Scientist: The target is an RGS domain-containing protein from Rhabditida: MSFPVFHSFSRIAGERRRRSAELTIPSGSSQGSSPSPTCHHRLSPNEWTFAFDSMIRSEDGRLAFTDFLKSEYSDENIMFWWAVQQLRSSNANEDEFACQVRQMYDLYIAADSPHAINIDHDTRTEIIDRVEGAASAEPFPEDIYDRAQTHVYRLMEKDCFSRFVHTATYKELAKKLHLPQSFRFNGRTSPL

The starting minibinder is: DDDFLNSVFDRLINEELSIEELEKLLEELKKYKKENESSLNPSEKQFIESMMRYIKYQIKKMQ

Structure prediction before any mutation:
């Protein structure tokens, strides 16, 4: 059980939920088979973010990427990212939302958290003030973790994904999900 | 919920789309983003933007 108990396990293990990246897999044929380990796995900047985003929105993609991130001691980032996705999409009433916010705080943000995410000081301080400060009795804003989620998303996209795309696991995943692979770069620098 | 966005994504992955179909999807994404700007969280905005950039690139490649 590598995910937070509140959300990820029951949603992953058995839920028949619509997931954008897995919904329709074309029957039968593999396009752009995994070639030998040449430089042909370089995606254009315009395709890079789409491939990453598509991969992490897929259940199979999240499971595979999480296993990879465990090997790099950074799986807390994808665990947190997914927890925020669940938090923002839930039908939670105010009390359930607050409970989830506090559980995520203890796991990922608090000073003694077992799965502390790497976020900037200002973002961390803002969350600490909100959860532990004078306004902590007020309803939490729905966007409380949005800045932190964006930060870990970018960290994973720019750092860990660049290594993951070279693994056999990613090559198999990309074929299954019809993700872009083996494209030439149209430029070396992504504007964003 | 996100049924529209998932529908666009599924078409981009699973269909061979013409320039005209890609342009229509691009316009639908722009409209959706504008109409929902106050309710979209940053993750949803990122998803929309990644698809829009991908569509623009595909159109450019086909011309």
């Amino acid at each position: 059980m590598s995910f937070p108990v509140f959300h990820s396990f029951s949603r992953i293990a058995g839920e028949r939920r619509r997931r954008s990246a897995e919904l329709t897999i074309p029957s039968g044929s593999s396009q752009g088979s995994s070639p030998s380990p040449t430089c042909h796995h370089r995606l254009s900047p315009n395709e890079w973010t789409f491939a990453f985003d598509s991969m992490i929105r897929s259940e199979d993609g999240r499971l595979a990427f999480t296993d990879f991130l465990k090997s790099e001691y950074s799986d807390e980032n994808i665990m947190f990212w997914w927890a925020v996705q669940q938090l923002r999409s839930s039908n939670a009433n105010e009390d359930e939302f607050a409970c989830q916010v506090r559980q995520m705080y203890d796991l990922y943000i608090a000073a003694d958290s077992p799965h502390a995410i790497n976020i900037d000081h200002d973002t961390r301080t803002e969350i600490i003030d909100r959860v532990e400060g004078a306004a902590s009795a007020e309803p939490f804003p729905e966007d409380i973790y949005d800045r932190a989620q964006t930060h870990v998303y970018r960290l994973m996209e720019k750092d860990c994904f660049s290594r993951f795309v070279h693994t056999a696991t990613y090559k198999e995943l990309a074929k299954k999900l019809h993700l872009p692979q083996s494209f030439r770069f149209n430029g070396r620098t992504s504007p964003l | 919920d996100d049924d529209f966005l998932n529908s666009v994504f599924d078409r981009l992955i699973n269909e061979e789309l013409s320039i005209e179909e890609l342009e229509k999807l691009l316009e639908e994404l722009k409209k959706y983003k504008k109409e929902n700007e106050s309710s979209l969280n940053p993750s949803e905005k990122q998803f929309i933007e990644s698809m829009m950039r991908y569509i623009k690139y595909q159109i450019k490649k086909m011309q």

All structures and binding effects here are model predictions, not experimental findings.

What does the first trial, F47Q in the binder's third helix, do?

Colleague: It gives a predicted gain and becomes the parent. Binder Phe47 lies against target Arg57, and Gln47 keeps that contact as the pose shifts. A polar amide may suit this charged neighbor better, though the contacts alone don't show why.

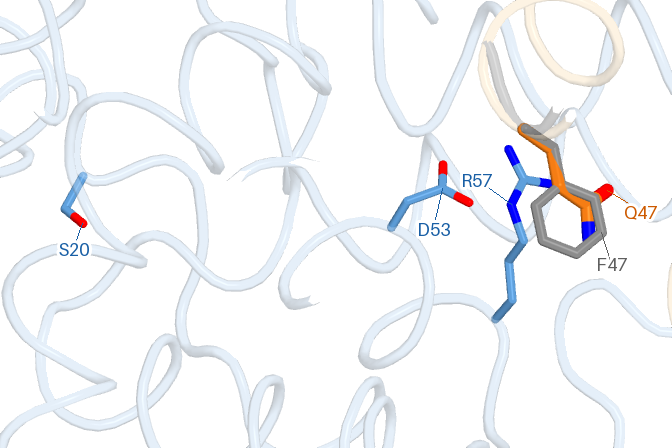
F47Q near target Asp53 and Arg57, with the old side chain gray, the new one orange and target residues blue. Here and below, any dashes link polar atoms that lie close in one sampled model; the text counts only contacts that most of the models share.

Scientist: And R53N, in the same helix?

Colleague: It scores about level with the parent, which stays. Binder Arg53 packs against target Asn46 and hydrogen-bonds to it, while the shorter Asn53 only grazes it in a shifted pose. That bond seems dispensable.

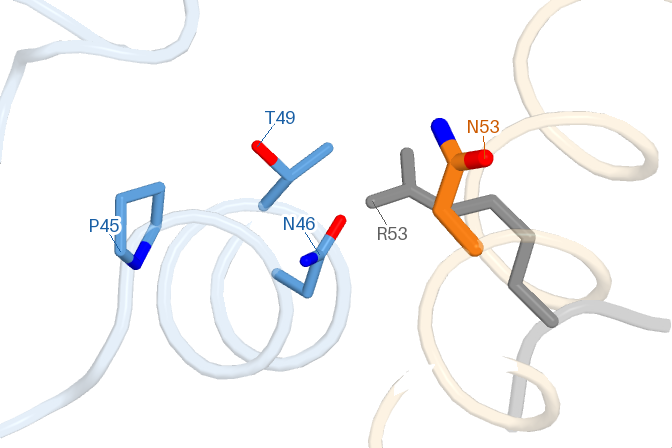
R53N near target Pro45, Asn46 and Thr49.

Scientist: What about I13N, in the first helix?

Colleague: The calculation disfavors it. Binder Ile13 touches target Phe50 and His178; with Asn13 the pose moves and only the Phe50 contact remains. A small polar side chain probably covers this largely nonpolar patch less well.

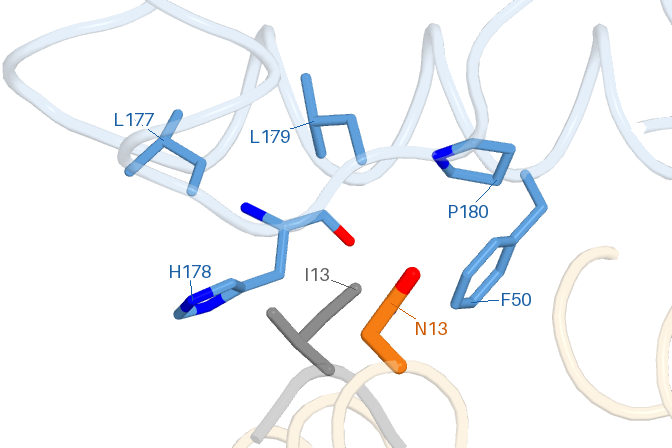
I13N near target Phe50, His178 and Leu179.

Scientist: How does N41Q/Y57K fare?

Colleague: It is a large predicted loss, with no reliable pose. In the parent, the binder's loop residue Asn41 touches target Arg88, and binder Tyr57 rests on target Ser44, Asn46 and Glu47. Losing that broad ring is a plausible cause, but the two replacements can't be separated.

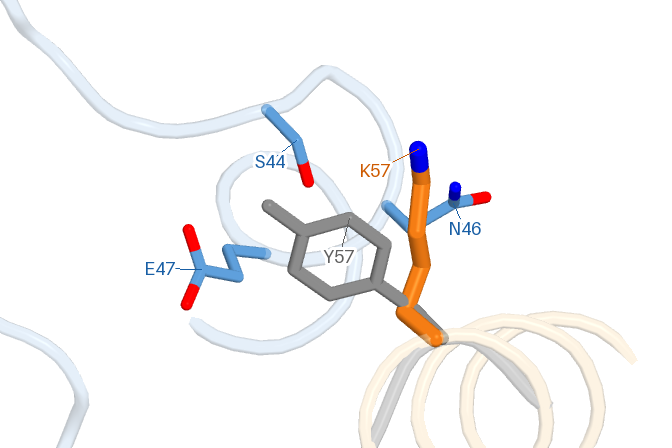
Y57K laid onto the parent's pose, near target Ser44, Asn46 and Glu47.

Scientist: And S43D, near the start of the third helix?

Colleague: It scores far below the parent and can't be docked confidently. Binder Ser43 hydrogen-bonds to target Arg57 and Gln85, with its backbone also bonding to Arg57. Aspartate might seem a natural partner for arginine, but its charge may be costly to bury here.

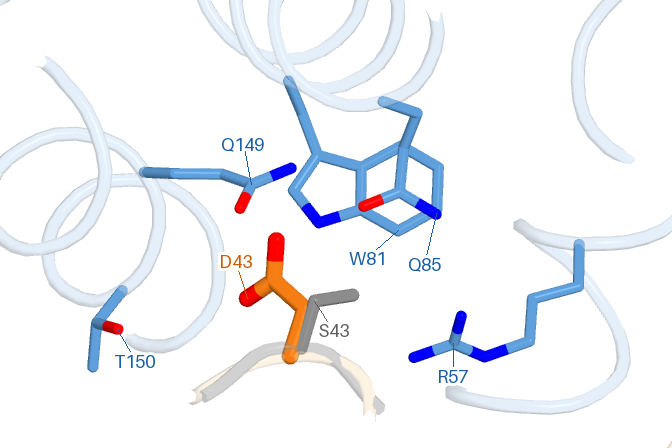
S43D laid onto the parent's pose, near target Arg57, Trp81 and Gln85.

Scientist: What happens with I13L?

Colleague: The predicted result is essentially unchanged, so the parent stays. Binder Leu13 keeps target Phe50 and trades His178 for Ser54. As the pose shifts, binder Ser50 gains a hydrogen bond to target Asp53, while binder Phe9 leaves target Phe50. These changes may roughly cancel.

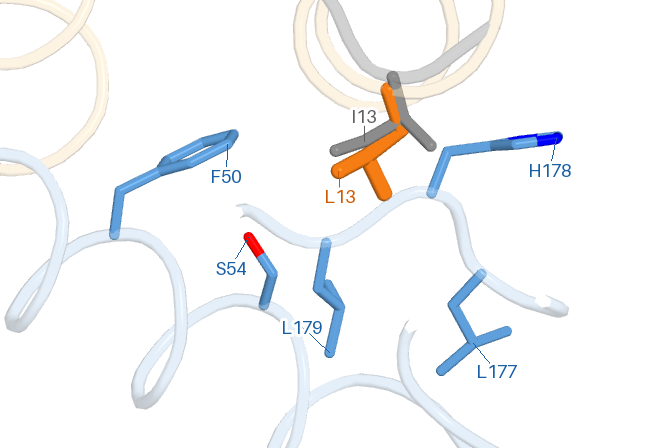
I13L near target Phe50, Ser54 and His178.

Scientist: And Y54L, in the third helix?

Colleague: That is computed to be strongly unfavorable, and no dependable pose emerges. Binder Tyr54 packs against target Glu47 and Phe50. Leucine is still hydrophobic, but it probably can't replace the reach and flat face of an aromatic ring.

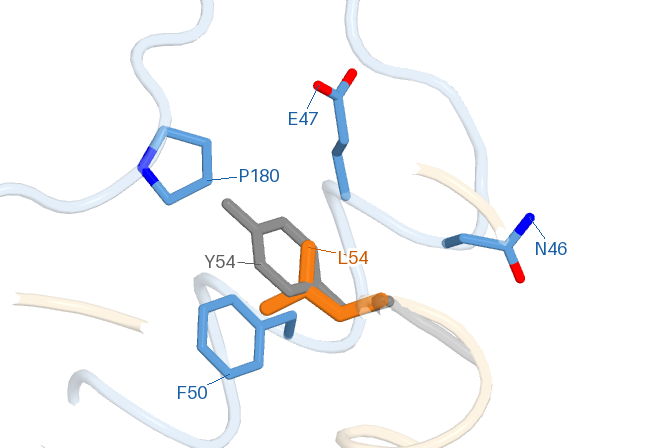
Y54L laid onto the parent's pose, near target Glu47, Phe50 and Pro180.

Scientist: What does I13L/S43I give?

Colleague: A predicted gain, and both replacements carry forward. Binder Ile43 gives up serine's hydrogen bonds to pack against target Gln149 and Tyr153, while binder Leu13 touches target Phe50, Ser54 and Leu179. In the shifted pose, binder Asn6 hydrogen-bonds to target Arg57, and binder Phe9 gains target Asp53 and Arg57. Since I13L alone is neutral, S43I appears to make the difference, at least alongside Leu13, probably through nonpolar packing.

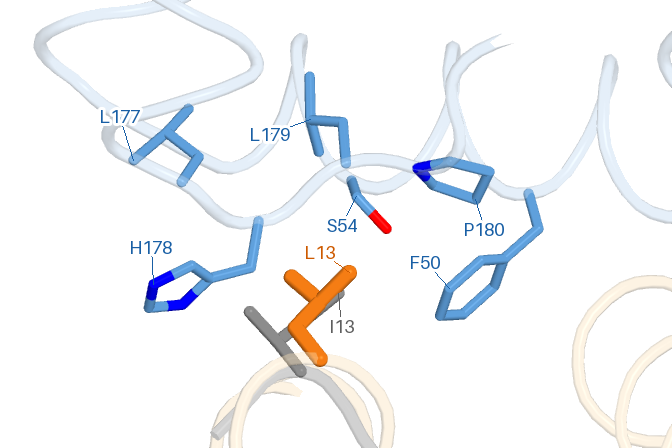
I13L near target Phe50, Ser54 and Leu179.

Scientist: How about S50Y, midway along the third helix?

Colleague: The calculation heavily disfavors it and finds no convincing pose. Binder Ser50 sits against target Thr49 and hydrogen-bonds to target Asp53. Tyrosine is likely too bulky for such a close approach.

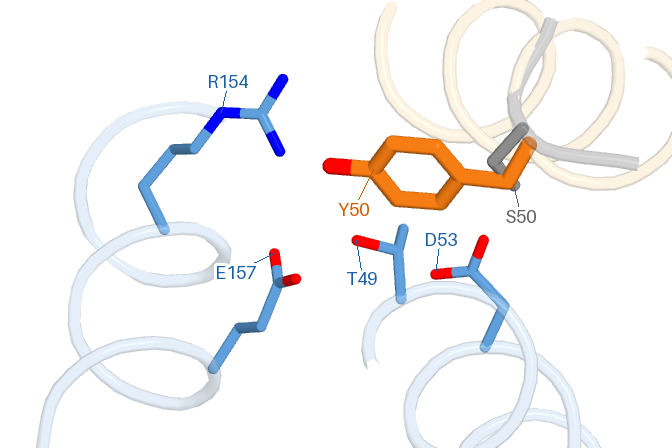
S50Y laid onto the parent's pose, near target Thr49, Asp53 and Arg154.

Scientist: And F9L, in the first helix?

Colleague: It scores much like the parent and isn't kept. Binder Phe9 touches target Phe50, Asp53, Ser54 and Arg57, and Leu9 retains all but Asp53. Small gains and losses nearby accompany it, including binder Leu5 reaching target Arg57. The ring seems unnecessary here.

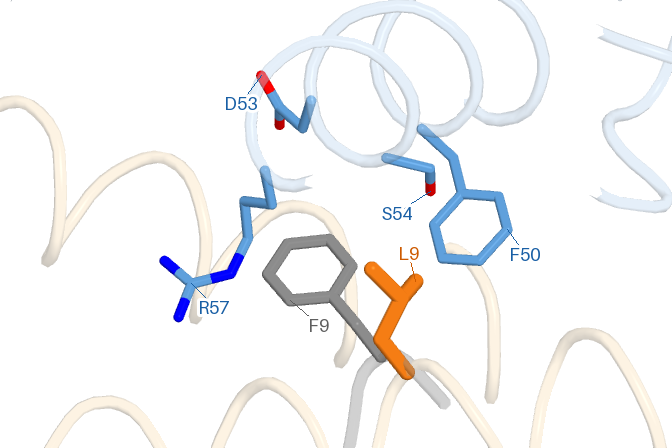
F9L near target Phe50, Asp53, Ser54 and Arg57.

Scientist: What about F9R?

Colleague: It is computed to be favorable and becomes the parent. Binder Arg9 touches just target Phe50 and Ser54, with no salt bridge. The pose shifts, bringing binder Leu13, Ser50 and Arg53 against target His178, Phe50 and Asn46, respectively, while binder Asn6, Asn41 and Gln47 lose hydrogen bonds to the target. The new seating may help, but the contacts offer no clear explanation.

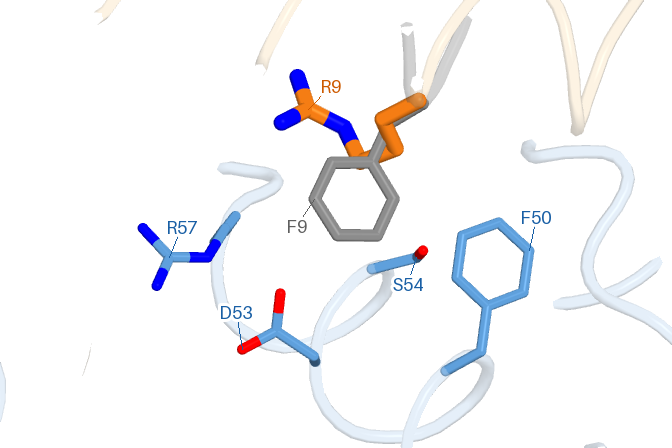
F9R near target Phe50, Asp53, Ser54 and Arg57.

Scientist: How does N41S/E44D/S50I compare?

Colleague: It scores above the parent, so all three are kept. Binder Ser41, like Asn41, only brushes target Arg88 and Asp146. Binder Glu44 has no stable partner, whereas the shorter Asp44 forms a salt bridge with target Arg57 and a hydrogen bond to target Gln85. Binder Ile50 adds packing on target Asp53 to serine's contacts with Thr49 and Phe50, apparently fitting where tyrosine doesn't. The binder's Ile43 backbone also bonds to target Arg57, though its Gln46 and Arg53 lose some packing. No single replacement can take the credit.

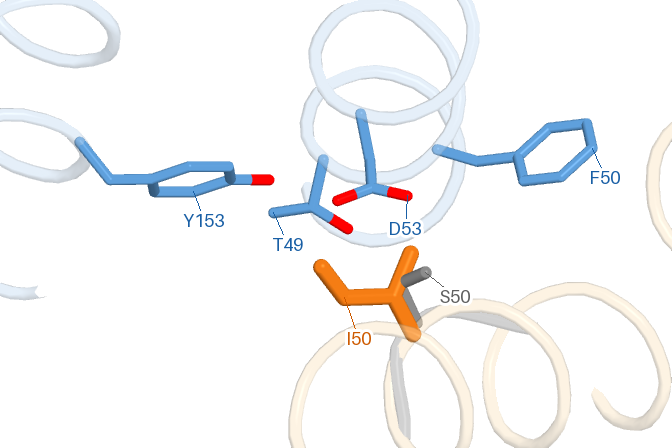
S50I near target Thr49, Phe50 and Asp53.

Scientist: And I43R/Q47M/Y54F?

Colleague: That is a predicted loss. Binder Arg43 keeps the backbone bond and target Gln149, but exchanges Trp81, Thr150 and Tyr153 for Gln85. Binder Met47 lacks glutamine's hydrogen bond to target Arg57 and its packing on Asp53, and binder Asp44 loses both partners. Binder Phe54 retains tyrosine's contacts with target Glu47, Phe50 and Pro180, so I suspect the other two replacements, though neither is isolated.

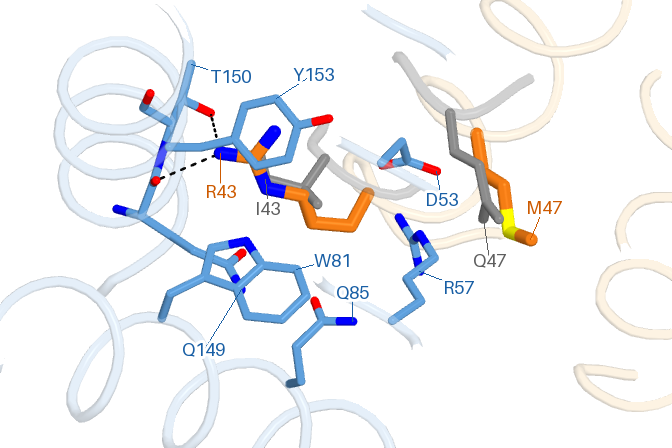
I43R/Q47M near target Asp53, Arg57, Trp81 and Tyr153.

Scientist: What does I43Y/K61R do?

Colleague: It is computed to be unfavorable. Binder Arg61 preserves lysine's salt bridge with target Glu47. Binder Tyr43 touches target Trp81 and Gln85 but loses Gln149, Thr150 and Tyr153. Binder Asn14 gains target His178, while binder Pro42 leaves target Asp146 and binder Asp44 again loses its partners. The ring may fit poorly, although K61R could also contribute.

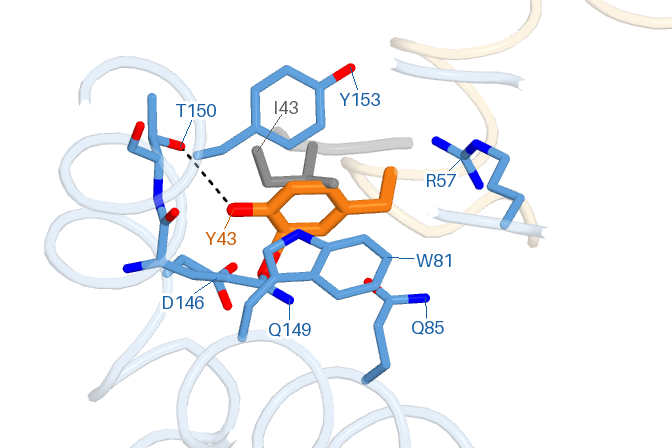
I43Y near target Trp81, Gln85, Gln149 and Tyr153.

Scientist: And S39K/I43M/Q47R?

Colleague: The calculation shows no real difference, and the parent stays. Binder Lys39, in the second helix, loses serine's faint contact with target Arg88. Binder Met43 keeps target Trp81, Gln149 and Tyr153, but not Thr150 or the backbone bond. Binder Arg47 forms a salt bridge with target Asp53 while sitting near the like-charged Arg57. Binder Asp44 loses its partners here too, so either that loss is tolerable or the new bridge offsets it.

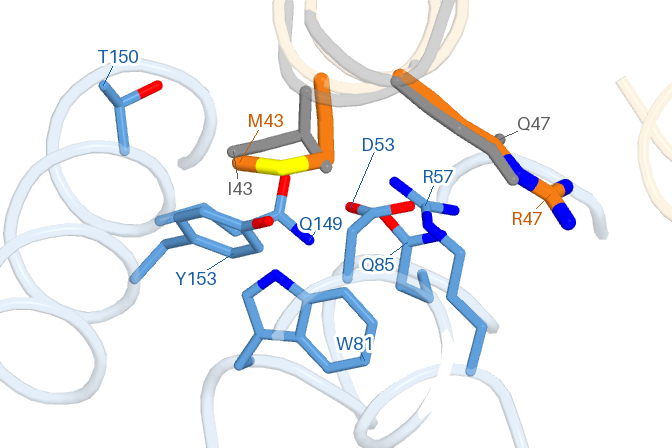
I43M/Q47R near target Asp53, Arg57, Trp81 and Tyr153.

Scientist: Which design comes out best overall?

Colleague: The one carrying F9R/I13L/N41S/S43I/E44D/F47Q/S50I. It scores far above the start and has a confidently predicted interface: DDDFLNSVRDRLLNEELSIEELEKLLEELKKYKKENESSLSPIDKQQIEIMMRYIKYQIKKMQ

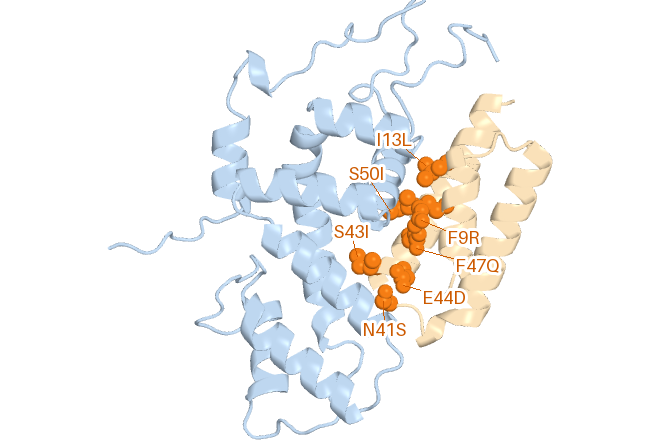
The final complex, with the target pale blue, the binder pale orange and side chains that differ from the start as orange spheres.

Scientist: So what does this target want from a binder?

Colleague: The predictions favor surrounding target Phe50 with nonpolar side chains, here binder Leu12, Leu13, Ile50, Met51 and Tyr54. Binder position 13 accepts leucine or isoleucine, and position 9 does best with arginine among those tried. At binder position 43, isoleucine is favored against target Trp81, Gln149, Thr150 and Tyr153, and methionine may be tolerated.

Around target Arg57, the best design uses polar partners, binder Gln47 and Asp44, although the aspartate's own contribution is uncertain. Near target Glu47, it keeps rings at binder positions 54 and 57 and a positive charge at 61.

The predictions argue against asparagine at binder position 13, aspartate at 43, tyrosine at 50 and leucine at 54. Arginine or tyrosine at 43 and lysine at 57 are also suspect, but they appear only alongside other replacements.